The target is a NifB/NifX family molybdenum-iron cluster-binding protein from Parasutterella: MRIAIPYEDGVVCQHFGKAPQFKIFDVQPQGVVESVVIDSEASGHEALAEFLAAQGVQAVICGGIGQGALVSLAQSGIDVLPGVTGNPDEVIEALIAGTLQPEGTGGCGCGCGGHHHEEHAGGCGCGCH

The starting binder is an antibody Fv: VH: EVQLVESGGGLVQPGGSLRLSCAASGFTSYDRFMSWVRQAPGKGLEWVSVIFGTGFINYADSVKGRFTISRHNSKNTLYLQMNSLRAEDTAVYYCARGVIILDVWGQGTTVTVSS VL: DIVMTQSPSFLSASVGDRVTITCRASQGSNILVAWYQQKPGKAPKLLIYANDYLHSGVPSRFSGSGSGTEFTLTISSLQPEDFATYYCQQGFVRPPYTFGQGTKLEIK

The two are predicted to dock like this:
């Protein structure tokens, strides 16, 4: 099966519609067969859903997702599991191991930004800002 | 045409076990989230369990530890193994396609737990 | 867990009436709900998803609205075939994906 995870800076992007990249996994019962990071080539909910459908994506595992994005994915026949945070590779490992638990409300993404910069804390975590 | 057909319901005594089946046609169930939902006589709908792929599995607290959701991919069939059955498990059991949007439902199979 | 509370639990109305059913989540933000119709002896069927989007094949007299923790299903002109029980379900964030207790709609 093919699963897409919105991706930014090594973590699940907490805003599906704003994700700069997607990590796409080909998953079999025995594990991940292949994975690739692709740039988001589409603008807007409908175009993004059609883009993922054209990639053969059957499900999206994400953090936060807006109403419009959810509708567009549903209309393209793509299932959505929201409320997931962390590293996409670890998310898929947990999926295969049967330990994945959606726990977040979305929105509280990681703020892993300017780490070599000024004083600005990691806030509510790292992620897709 | 997309269809879901449940089977395996029946009368069972408290403490007994029963396995429900849900046969999918018109789509590949392995590629979809699949759910069990139940309805006690005269009552509302209660979400029971969900499965996706080989590994995403969740249960309602009322059945956790007693019920096991599984699938047979080559048969395109979903299962619900129900152990340690109680009178309050008496319901019509539906399988449905999806997780947060249940867009296809079976007709249901009836489980009666009674002495 | 998020408890979904519907009101009213029972409603009697005449053909042609405008009917509104409310569903309230006990907690959370940015809740997305689906609405289902169930006729006696039949399986539920999806009417509305993502708060206000009409499922394919559902008559346009059905509409949804709401945001935050309060959501409504509206039937703009009640028809005889709309006699049924209606359920909301929250599917946002995490399991359990709870249903409201139901609203039984009877035609006068």
């Amino acid at each position: 099966m093919r699963i897409a995870i919105p991706y930014e800076d090594g973590v699940v992007c907490q805003h599906f519609g704003k994700a700069p990249q997607f990590k796409i996994f080909d998953v079999q019962p025995q594990g991940v067969v292949e994975s690739v990071v692709i740039d988001s080539e589409a603008s807007g909910h409908e175009a993004l859903a059609e883009f993922l459908a054209a990639q053969g994506v059957q499900a999206v595992i994400c953090g936060g997702i807006g109403q419009g994005a959810l509708v567009s994915l549903a209309q393209s026949g793509i299932d959505v599991l929201p409320g997931v945070t962390g590293n996409p590779d670890e998310v898929i490992e947990a999926l295969i191991a049967g330990t994945l638990q959606p726990e977040g409300t979305g929105g509280c993404g990681c703020g892993c930004g300017g780490h070599h910069h000024e004083e600005h804390a990691g806030g509510c975590g790292c992620g897709c800002h | 045409e997309v269809q879901l057909v449940e089977s395996g319901g029946g009368l069972v005594q408290p403490g007994g076990s029963l396995r429900l089946s849900c046969a999918a046609s018109g789509f590949t169930s392995y590629d979809r989230f699949m759910s069990w939902v139940r309805q006690a006589p005269g009552k509302g709908l209660e979400w029971v369990s969900v499965i996706f792929g080989t590994g995403f599995i969740n249960y309602a607290d009322s059945v956790k530890g007693r019920f096991t959701i599984s699938r047979h991919n080559s048969k395109n069939t979903l299962y619900l193994q129900m152990n340690s059955l109680r009178a309050e498990d008496t319901a019509v059991y539906y399988c449905a396609r999806g997780v947060i949007i249940l867009d296809v439902w079976g007709q249901g199979t009836t489980v009666t737990v009674s002495s | 867990d998020i408890v979904m509370t519907q009101s009213p639990s029972f409603l009697s109305a005449s053909v042609g009436d405008r009917v509104t059913i409310t569903c309230r989540a006990s907690q959370g933000s940015n809740i997305l709900v689906a609405w289902y119709q169930q006729k006696p002896g039949k399986a539920p069927k999806l009417l509305i998803y993502a708060n206000d989007y009409l499922h394919s094949g559902v008559p346009s007299r059905f509409s949804g609205s709401g945001s935050g923790t309060e959501f409504t299903l509206t039937i703009s002109s009640l028809q005889p075939e709309d006699f049924a029980t209606y359920y909301c379900q929250q599917g946002f964030v995490r399991p359990p994906y709870t249903f409201g207790q139901g609203t039984k709609l009877e035609i006068k």

The heavy chain covers a largely hydrophobic patch that includes the target's Met1, Ile3, Ala59, Leu81 and Leu95, with charged Asp79 alongside. The light chain meets the helix bearing Gln67, Leu70 and Val71, and the loop around Pro102.

Numbering runs sequentially along each chain. Binder residues are marked heavy-chain or light-chain, and unmarked residues are the target's. All structures and outcomes here are computed, not measured in an experiment. Each trial modifies the current lead, initially the starting design, and is compared with it.

Trial 1. What follows from heavy-chain Gly55→Arg + light-chain Val93→Thr? The glycine, in CDR-H2, only grazes Leu95, Ile96 and their neighbours; the valine, in CDR-L3, touches Thr105.

Prediction: The variant ranks better and becomes the current lead. Arginine lies against Ile96 and Gly98 and hydrogen-bonds to the Ala97 backbone, while threonine finds no steady partner. A long side chain reaching this helix end may explain the gain, though neither change is tested alone.

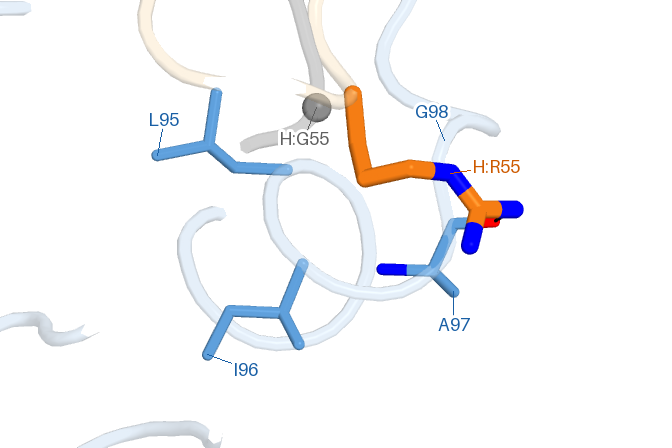
Heavy-chain Gly55→Arg near Leu95, Ile96, Ala97 and Gly98, with the old side chain gray, the new one orange and target residues blue. These views use one predicted model apiece and draw its polar contacts as dashes; some don't hold up in repeat predictions, and the text doesn't count them.

Trial 2. How does heavy-chain Val99→Arg + light-chain Ala50→Arg fare? The valine, in CDR-H3, brushes Val80 and Leu81. The alanine, in CDR-L2, touches Leu70 and hydrogen-bonds through its backbone to Gln67.

Prediction: A far weaker binder is expected, and no reliable pose emerges. Two bulky cations may be hard to fit against these hydrophobic surfaces.

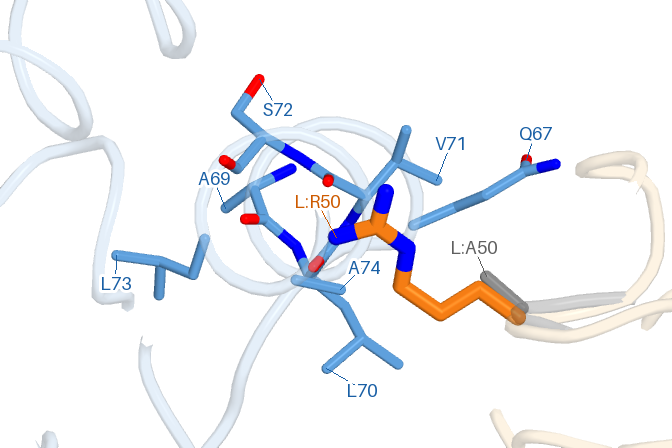
Light-chain Ala50→Arg near Gln67, Leu70 and Val71, with the variant laid onto the earlier pose.

Trial 3. What about heavy-chain Val99→Ile + light-chain Leu32→Arg? The valine skims Val80 and Leu81; the leucine, in CDR-L1, rests on Gln67 and Leu70.

Prediction: This pair ranks worse. Isoleucine adds no firm contact. Arginine keeps Leu70 and bonds to the Ile65 backbone, but heavy-chain Ile100 loses Pro82 and heavy-chain Ile101 loses Leu70. That lost packing may outweigh the new bond.

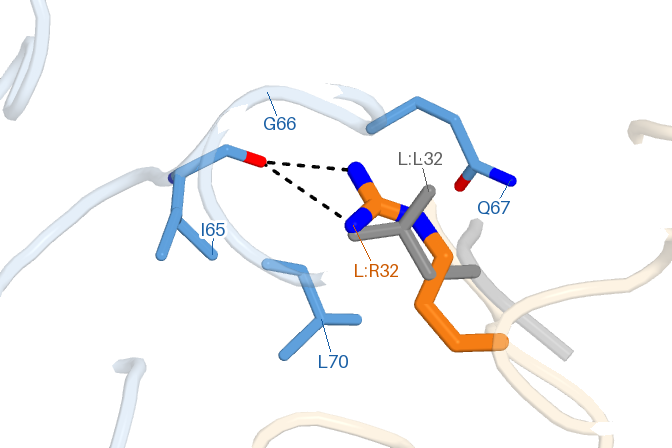
Light-chain Leu32→Arg beside Ile65, Gln67 and Leu70.

Trial 4. What does heavy-chain Phe56→Leu + light-chain Tyr49→Asn do? The phenylalanine sits among Leu81, Leu95, Leu100 and Pro102; the framework tyrosine covers Val71 and Ala74.

Prediction: It is predicted to destabilize the complex greatly, leaving the binder's placement uncertain. Removing a ring from each chain probably sacrifices too much hydrophobic contact.

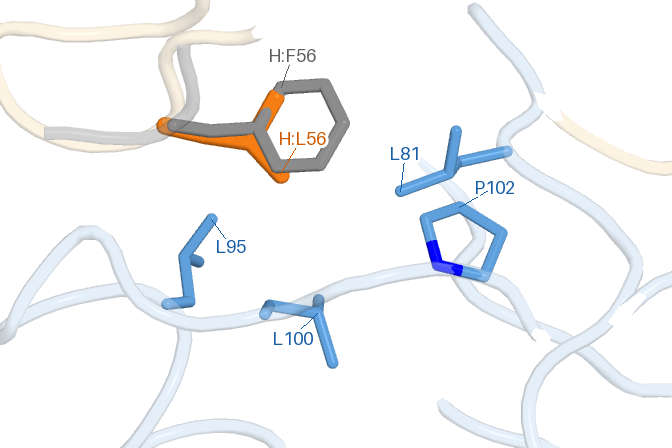
Heavy-chain Phe56→Leu with Leu81, Leu95, Leu100 and Pro102.

Trial 5. And heavy-chain Phe56→Leu + light-chain Tyr53→His? The phenylalanine occupies the same leucine-rich cluster, while this CDR-L2 tyrosine touches Val71 and Gln75.

Prediction: The design ranks worse. Histidine keeps Val71 and hydrogen-bonds to Gln75, but leucine merely grazes Gly98. The vacated cluster is the likelier cause.

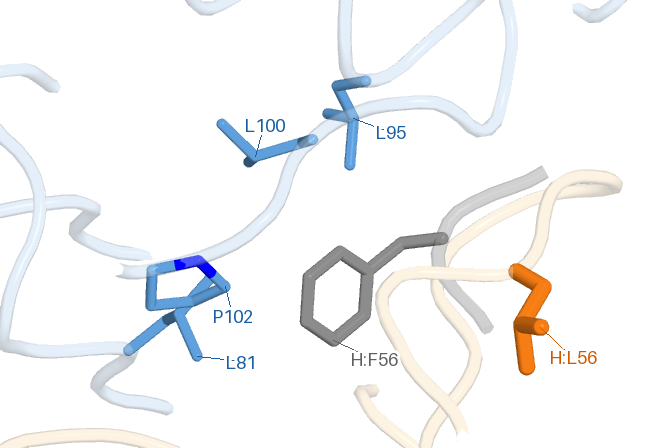
Heavy-chain Phe56→Leu shown against Leu81, Leu95, Leu100 and Pro102.

Trial 6. Where does heavy-chain Phe56→Leu + light-chain Gly28→Val land? Unlike the well-surrounded phenylalanine, this CDR-L1 glycine has no steady target contact.

Prediction: It ranks far worse. Leucine holds Leu81 and Leu95 but misses Leu100 and Pro102, and valine gains nothing. Leucine has now fared poorly with different partners, suggesting it is too small here, although losing glycine could also strain CDR-L1.

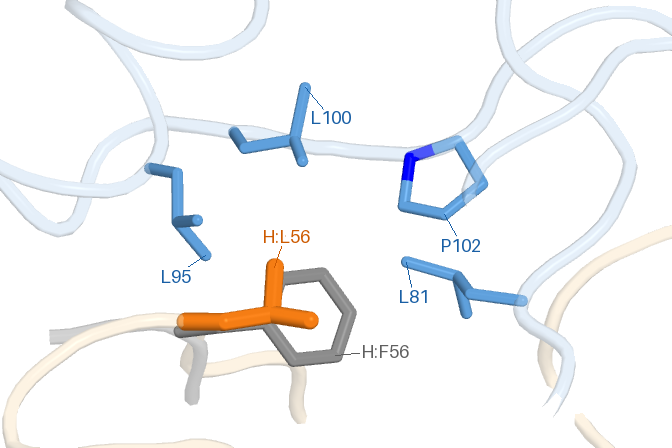
Heavy-chain Phe56→Leu near Leu81, Leu95, Leu100 and Pro102.

Trial 7. What comes of heavy-chain Phe33→Ser + light-chain Leu32→Glu? The phenylalanine, in CDR-H1, lies on Asp79 and Leu81, its backbone bonded to Asp79. The leucine touches Gln67 and Leu70.

Prediction: Expect a much weaker binder. Serine adds a hydrogen bond to Asp79 but gives up Leu81, glutamate retains only Leu70, and heavy-chain Phe52 shifts away from Met1 and Ile3. The extra bond apparently cannot replace the hydrophobic packing.

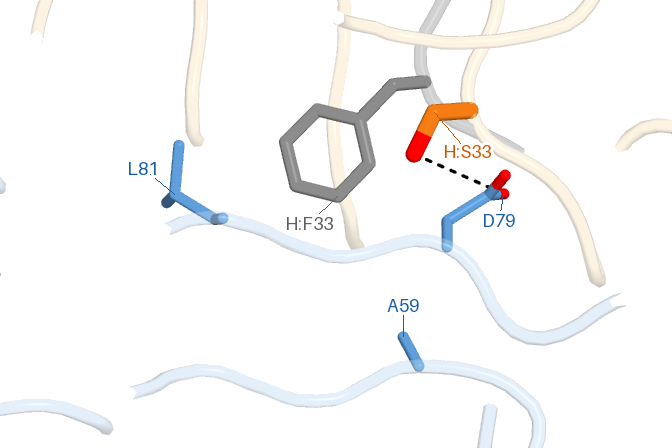
Heavy-chain Phe33→Ser beside Ala59, Asp79 and Leu81.

Trial 8. How does heavy-chain Asp31→Asn + heavy-chain Ile100→Val compare? The aspartate hydrogen-bonds to Gln58; the isoleucine sits against Leu70 and Pro82.

Prediction: The result ranks worse. Asparagine touches Gln58 without the bond, and the shorter valine scarcely reaches Leu70 and Val80. Either loss could matter.

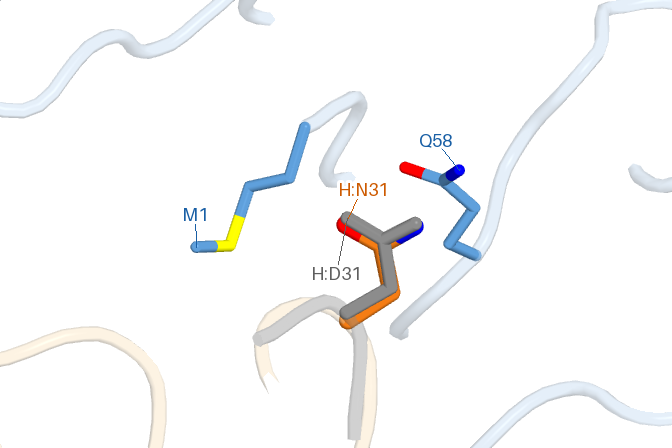
Heavy-chain Asp31→Asn near Met1 and Gln58.

Trial 9. What happens with heavy-chain Tyr30→Leu + heavy-chain Arg32→Ile? The tyrosine touches Met1, and the arginine forms a salt bridge with Asp79.

Prediction: A large destabilization is predicted. Leucine has no steady contact and isoleucine hardly meets Asp79. Depriving that carboxylate of its positive partner is a plausible cost.

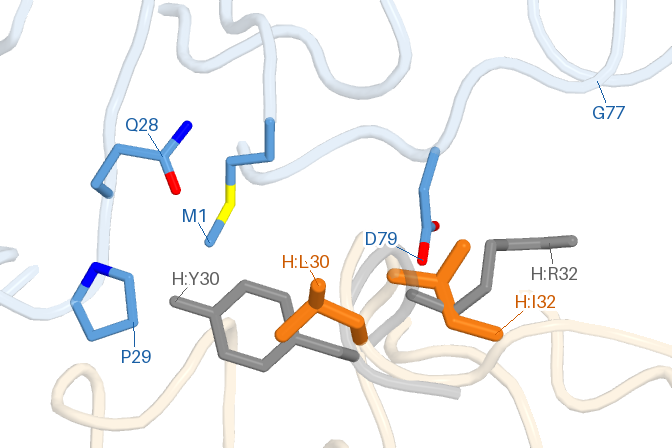
Heavy-chain Tyr30→Leu + heavy-chain Arg32→Ile near Met1, Pro29 and Asp79.

Trial 10. What about light-chain Leu32→Tyr + light-chain Tyr53→His? The leucine contacts Gln67 and Leu70, the tyrosine Val71 and Gln75.

Prediction: This is expected to be a stronger binder, and it becomes the current lead. The new tyrosine preserves the packing and hydrogen-bonds to the backbone of Ile65 and Gln67. Histidine keeps Val71 and bonds to Gln75. Adding polar contacts while retaining hydrophobic ones probably helps, though the credit cannot be divided.

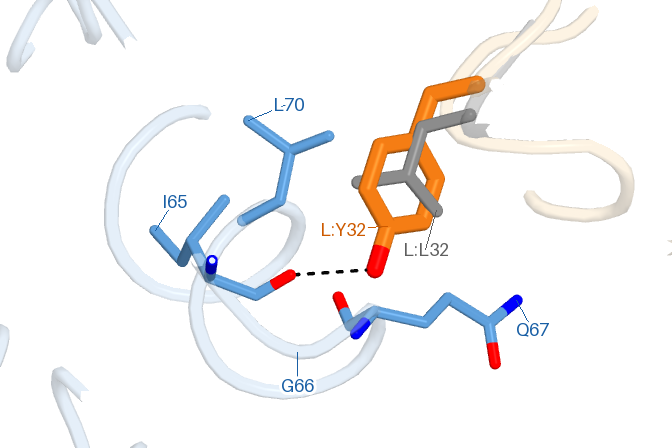
Light-chain Leu32→Tyr beside Ile65, Gly66, Gln67 and Leu70.

Trial 11. What is the effect of heavy-chain Gly53→Val + light-chain Tyr32→Gly? The glycine grazes Met1; the tyrosine engages Ile65, Gln67 and Leu70.

Prediction: The variant ranks worse. Valine only brushes Leu95, and the new glycine has no steady contact, so little seems to compensate for the missing ring and its hydrogen bonds.

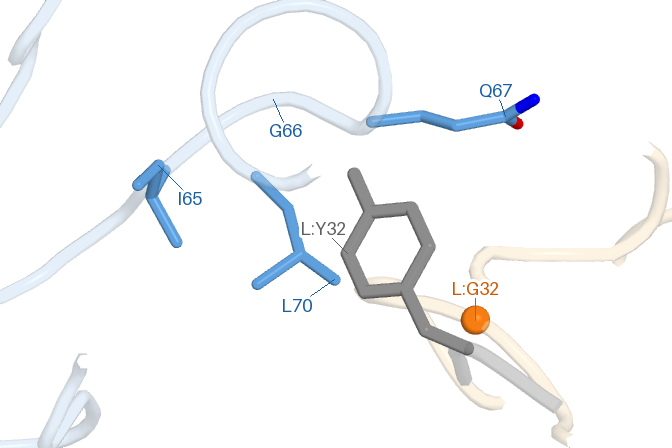
Light-chain Tyr32→Gly near Ile65, Gln67 and Leu70.

Trial 12. How does heavy-chain Phe52→Arg + heavy-chain Arg55→Asn turn out? The phenylalanine nestles among Met1, Ile3, Ala59 and Leu95; the arginine spans Ile96, Ala97 and Gly98.

Prediction: It ranks far worse. The new arginine forms a salt bridge with Asp79 but abandons the hydrophobic patch. Asparagine contacts only Ile96, bonding to its backbone. These polar links seem a poor exchange for the packing.

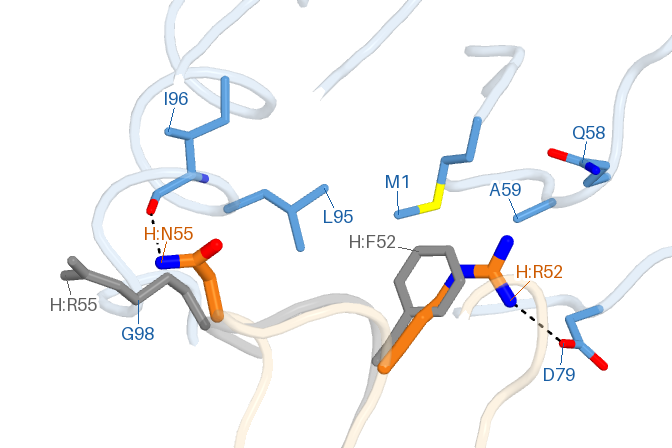
Heavy-chain Phe52→Arg + heavy-chain Arg55→Asn near Met1, Ala59, Asp79, Leu95 and Ile96.

Trial 13. What does light-chain Asp52→Glu + light-chain Thr93→Asn bring? The aspartate hydrogen-bonds to Gln67, and the threonine now touches Gly83.

Prediction: The ranking is essentially unchanged, and the current lead stays. Glutamate preserves the Gln67 bond, while asparagine skims Gly104 and Thr105. Both positions appear to tolerate these similar polar side chains.

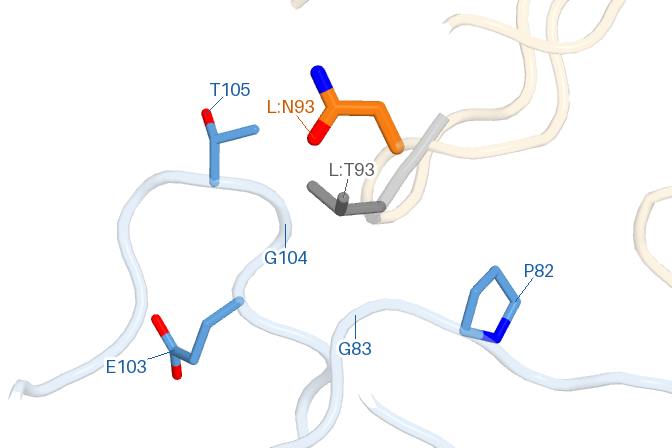
Light-chain Thr93→Asn near Gly83, Gly104 and Thr105.

Trial 14. What follows from heavy-chain Phe52→Tyr + heavy-chain Thr54→Phe? The old phenylalanine contacts Met1, Ile3, Ala59 and Leu95; the threonine has no steady partner.

Prediction: The pair is predicted to stabilize the complex and becomes the current lead. Tyrosine maintains the same contacts, and the new phenylalanine reaches Pro29. Extending the hydrophobic interface is a likely reason, though tyrosine may also contribute.

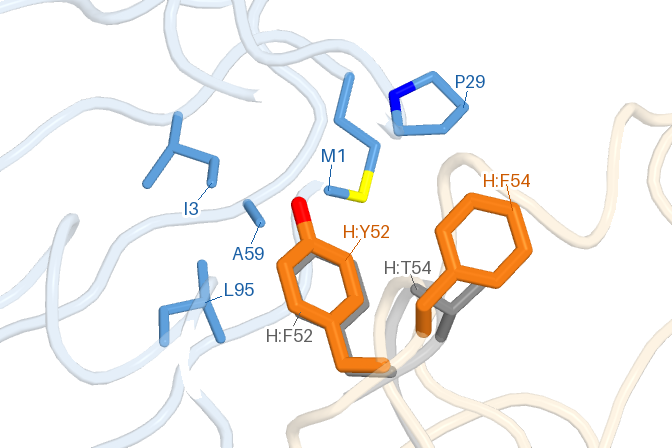
Heavy-chain Phe52→Tyr + heavy-chain Thr54→Phe with Met1, Ile3, Pro29, Ala59 and Leu95.

Trial 15. How does heavy-chain Phe56→Thr + light-chain His53→Tyr fare? The phenylalanine contacts Leu81, Leu95, Leu100 and Pro102; the histidine now touches just Val71.

Prediction: A weaker binder is expected. Tyrosine keeps Val71. Threonine bonds to the Leu95 backbone but misses Leu81 and Pro102, and heavy-chain Tyr52 slips off Met1 and Ile3. Again, a smaller side chain seems unable to fill the cluster.

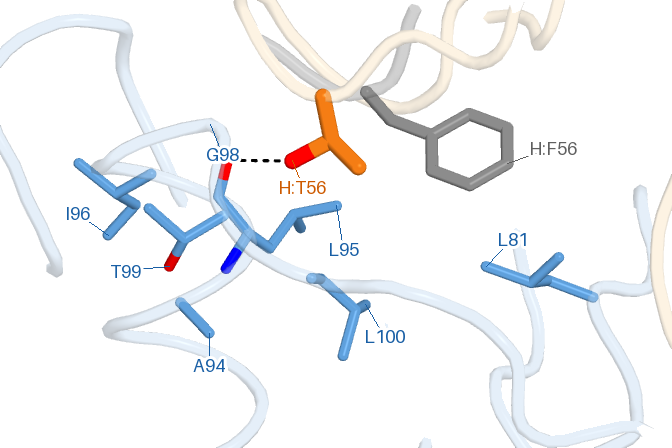
Heavy-chain Phe56→Thr near Leu81, Leu95 and Leu100.

Trial 16. And heavy-chain Arg32→His + light-chain Tyr32→Arg? The arginine touches Gln58 and pairs with Asp79. The tyrosine lies on Ile65, Gln67 and Leu70, with hydrogen bonds to the target's backbone.

Prediction: This design ranks far worse. Histidine, usually uncharged, offers Asp79 only a hydrogen bond. The new arginine bonds to the backbone of Ile65 but not Gln67. Both exchanges probably cost something.

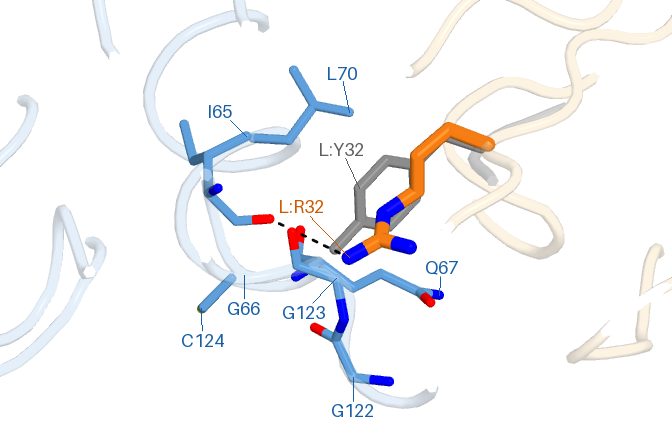
Light-chain Tyr32→Arg near Ile65, Gln67 and Leu70, with the old binder laid onto the new pose.

Trial 17. What results from light-chain His53→Tyr + light-chain Arg94→Gly? The histidine touches Val71; the arginine lies along Pro102 and forms a salt bridge with Glu103.

Prediction: It ranks worse. Tyrosine retains Val71, but glycine makes only glancing contact with Pro102 and Glu103. The lost salt bridge is the more evident explanation, though the tyrosine could share responsibility.

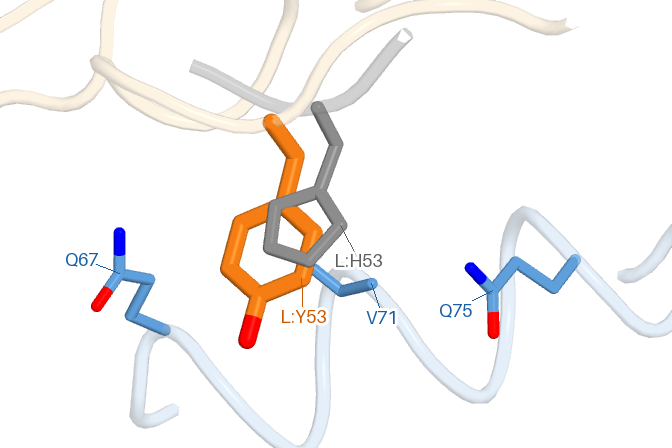
Light-chain His53→Tyr beside Gln67, Val71 and Gln75.

The best design overall comes from trial 14 and carries the changes from trials 1, 10 and 14. It ranks far better than the start, and its interface is predicted with confidence: VH: EVQLVESGGGLVQPGGSLRLSCAASGFTSYDRFMSWVRQAPGKGLEWVSVIYGFRFINYADSVKGRFTISRHNSKNTLYLQMNSLRAEDTAVYYCARGVIILDVWGQGTTVTVSS VL: DIVMTQSPSFLSASVGDRVTITCRASQGSNIYVAWYQQKPGKAPKLLIYANDHLHSGVPSRFSGSGSGTEFTLTISSLQPEDFATYYCQQGFTRPPYTFGQGTKLEIK

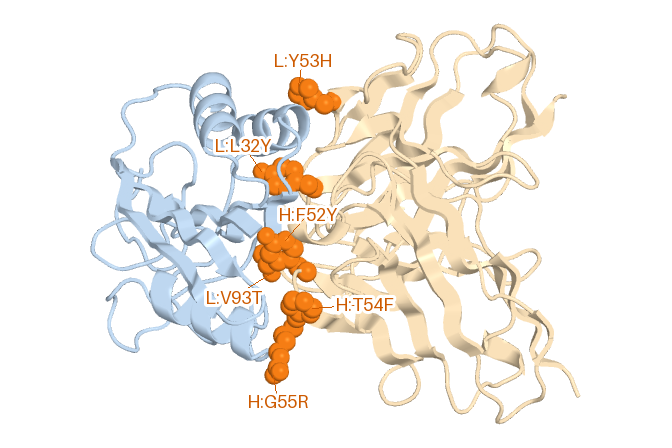
The whole final complex, with the target pale blue, the binder pale orange and side chains that differ from the start as orange spheres.

The predictions favor aromatic rings on this target's hydrophobic surfaces: heavy-chain Tyr52 on Met1, Ile3, Ala59 and Leu95, heavy-chain Phe56 on the cluster from Leu81 to Pro102, and heavy-chain Phe33 on Leu81. Heavy-chain Phe54 and Arg55 extend the interface to Pro29 and Ile96. Around Leu70, they favor heavy-chain Ile100 and Ile101 with light-chain Tyr32, which combines packing with bonds to the target's backbone. The acidic Asp79 and Glu103 are best met by heavy-chain Arg32 and light-chain Arg94, respectively.

Because changes come in pairs, each single-residue preference is an inference. The predictions argue against shrinking the central rings, removing either salt bridge, putting charge at heavy-chain 52 or light-chain 32, and trading hydrophobic packing for an isolated polar bond.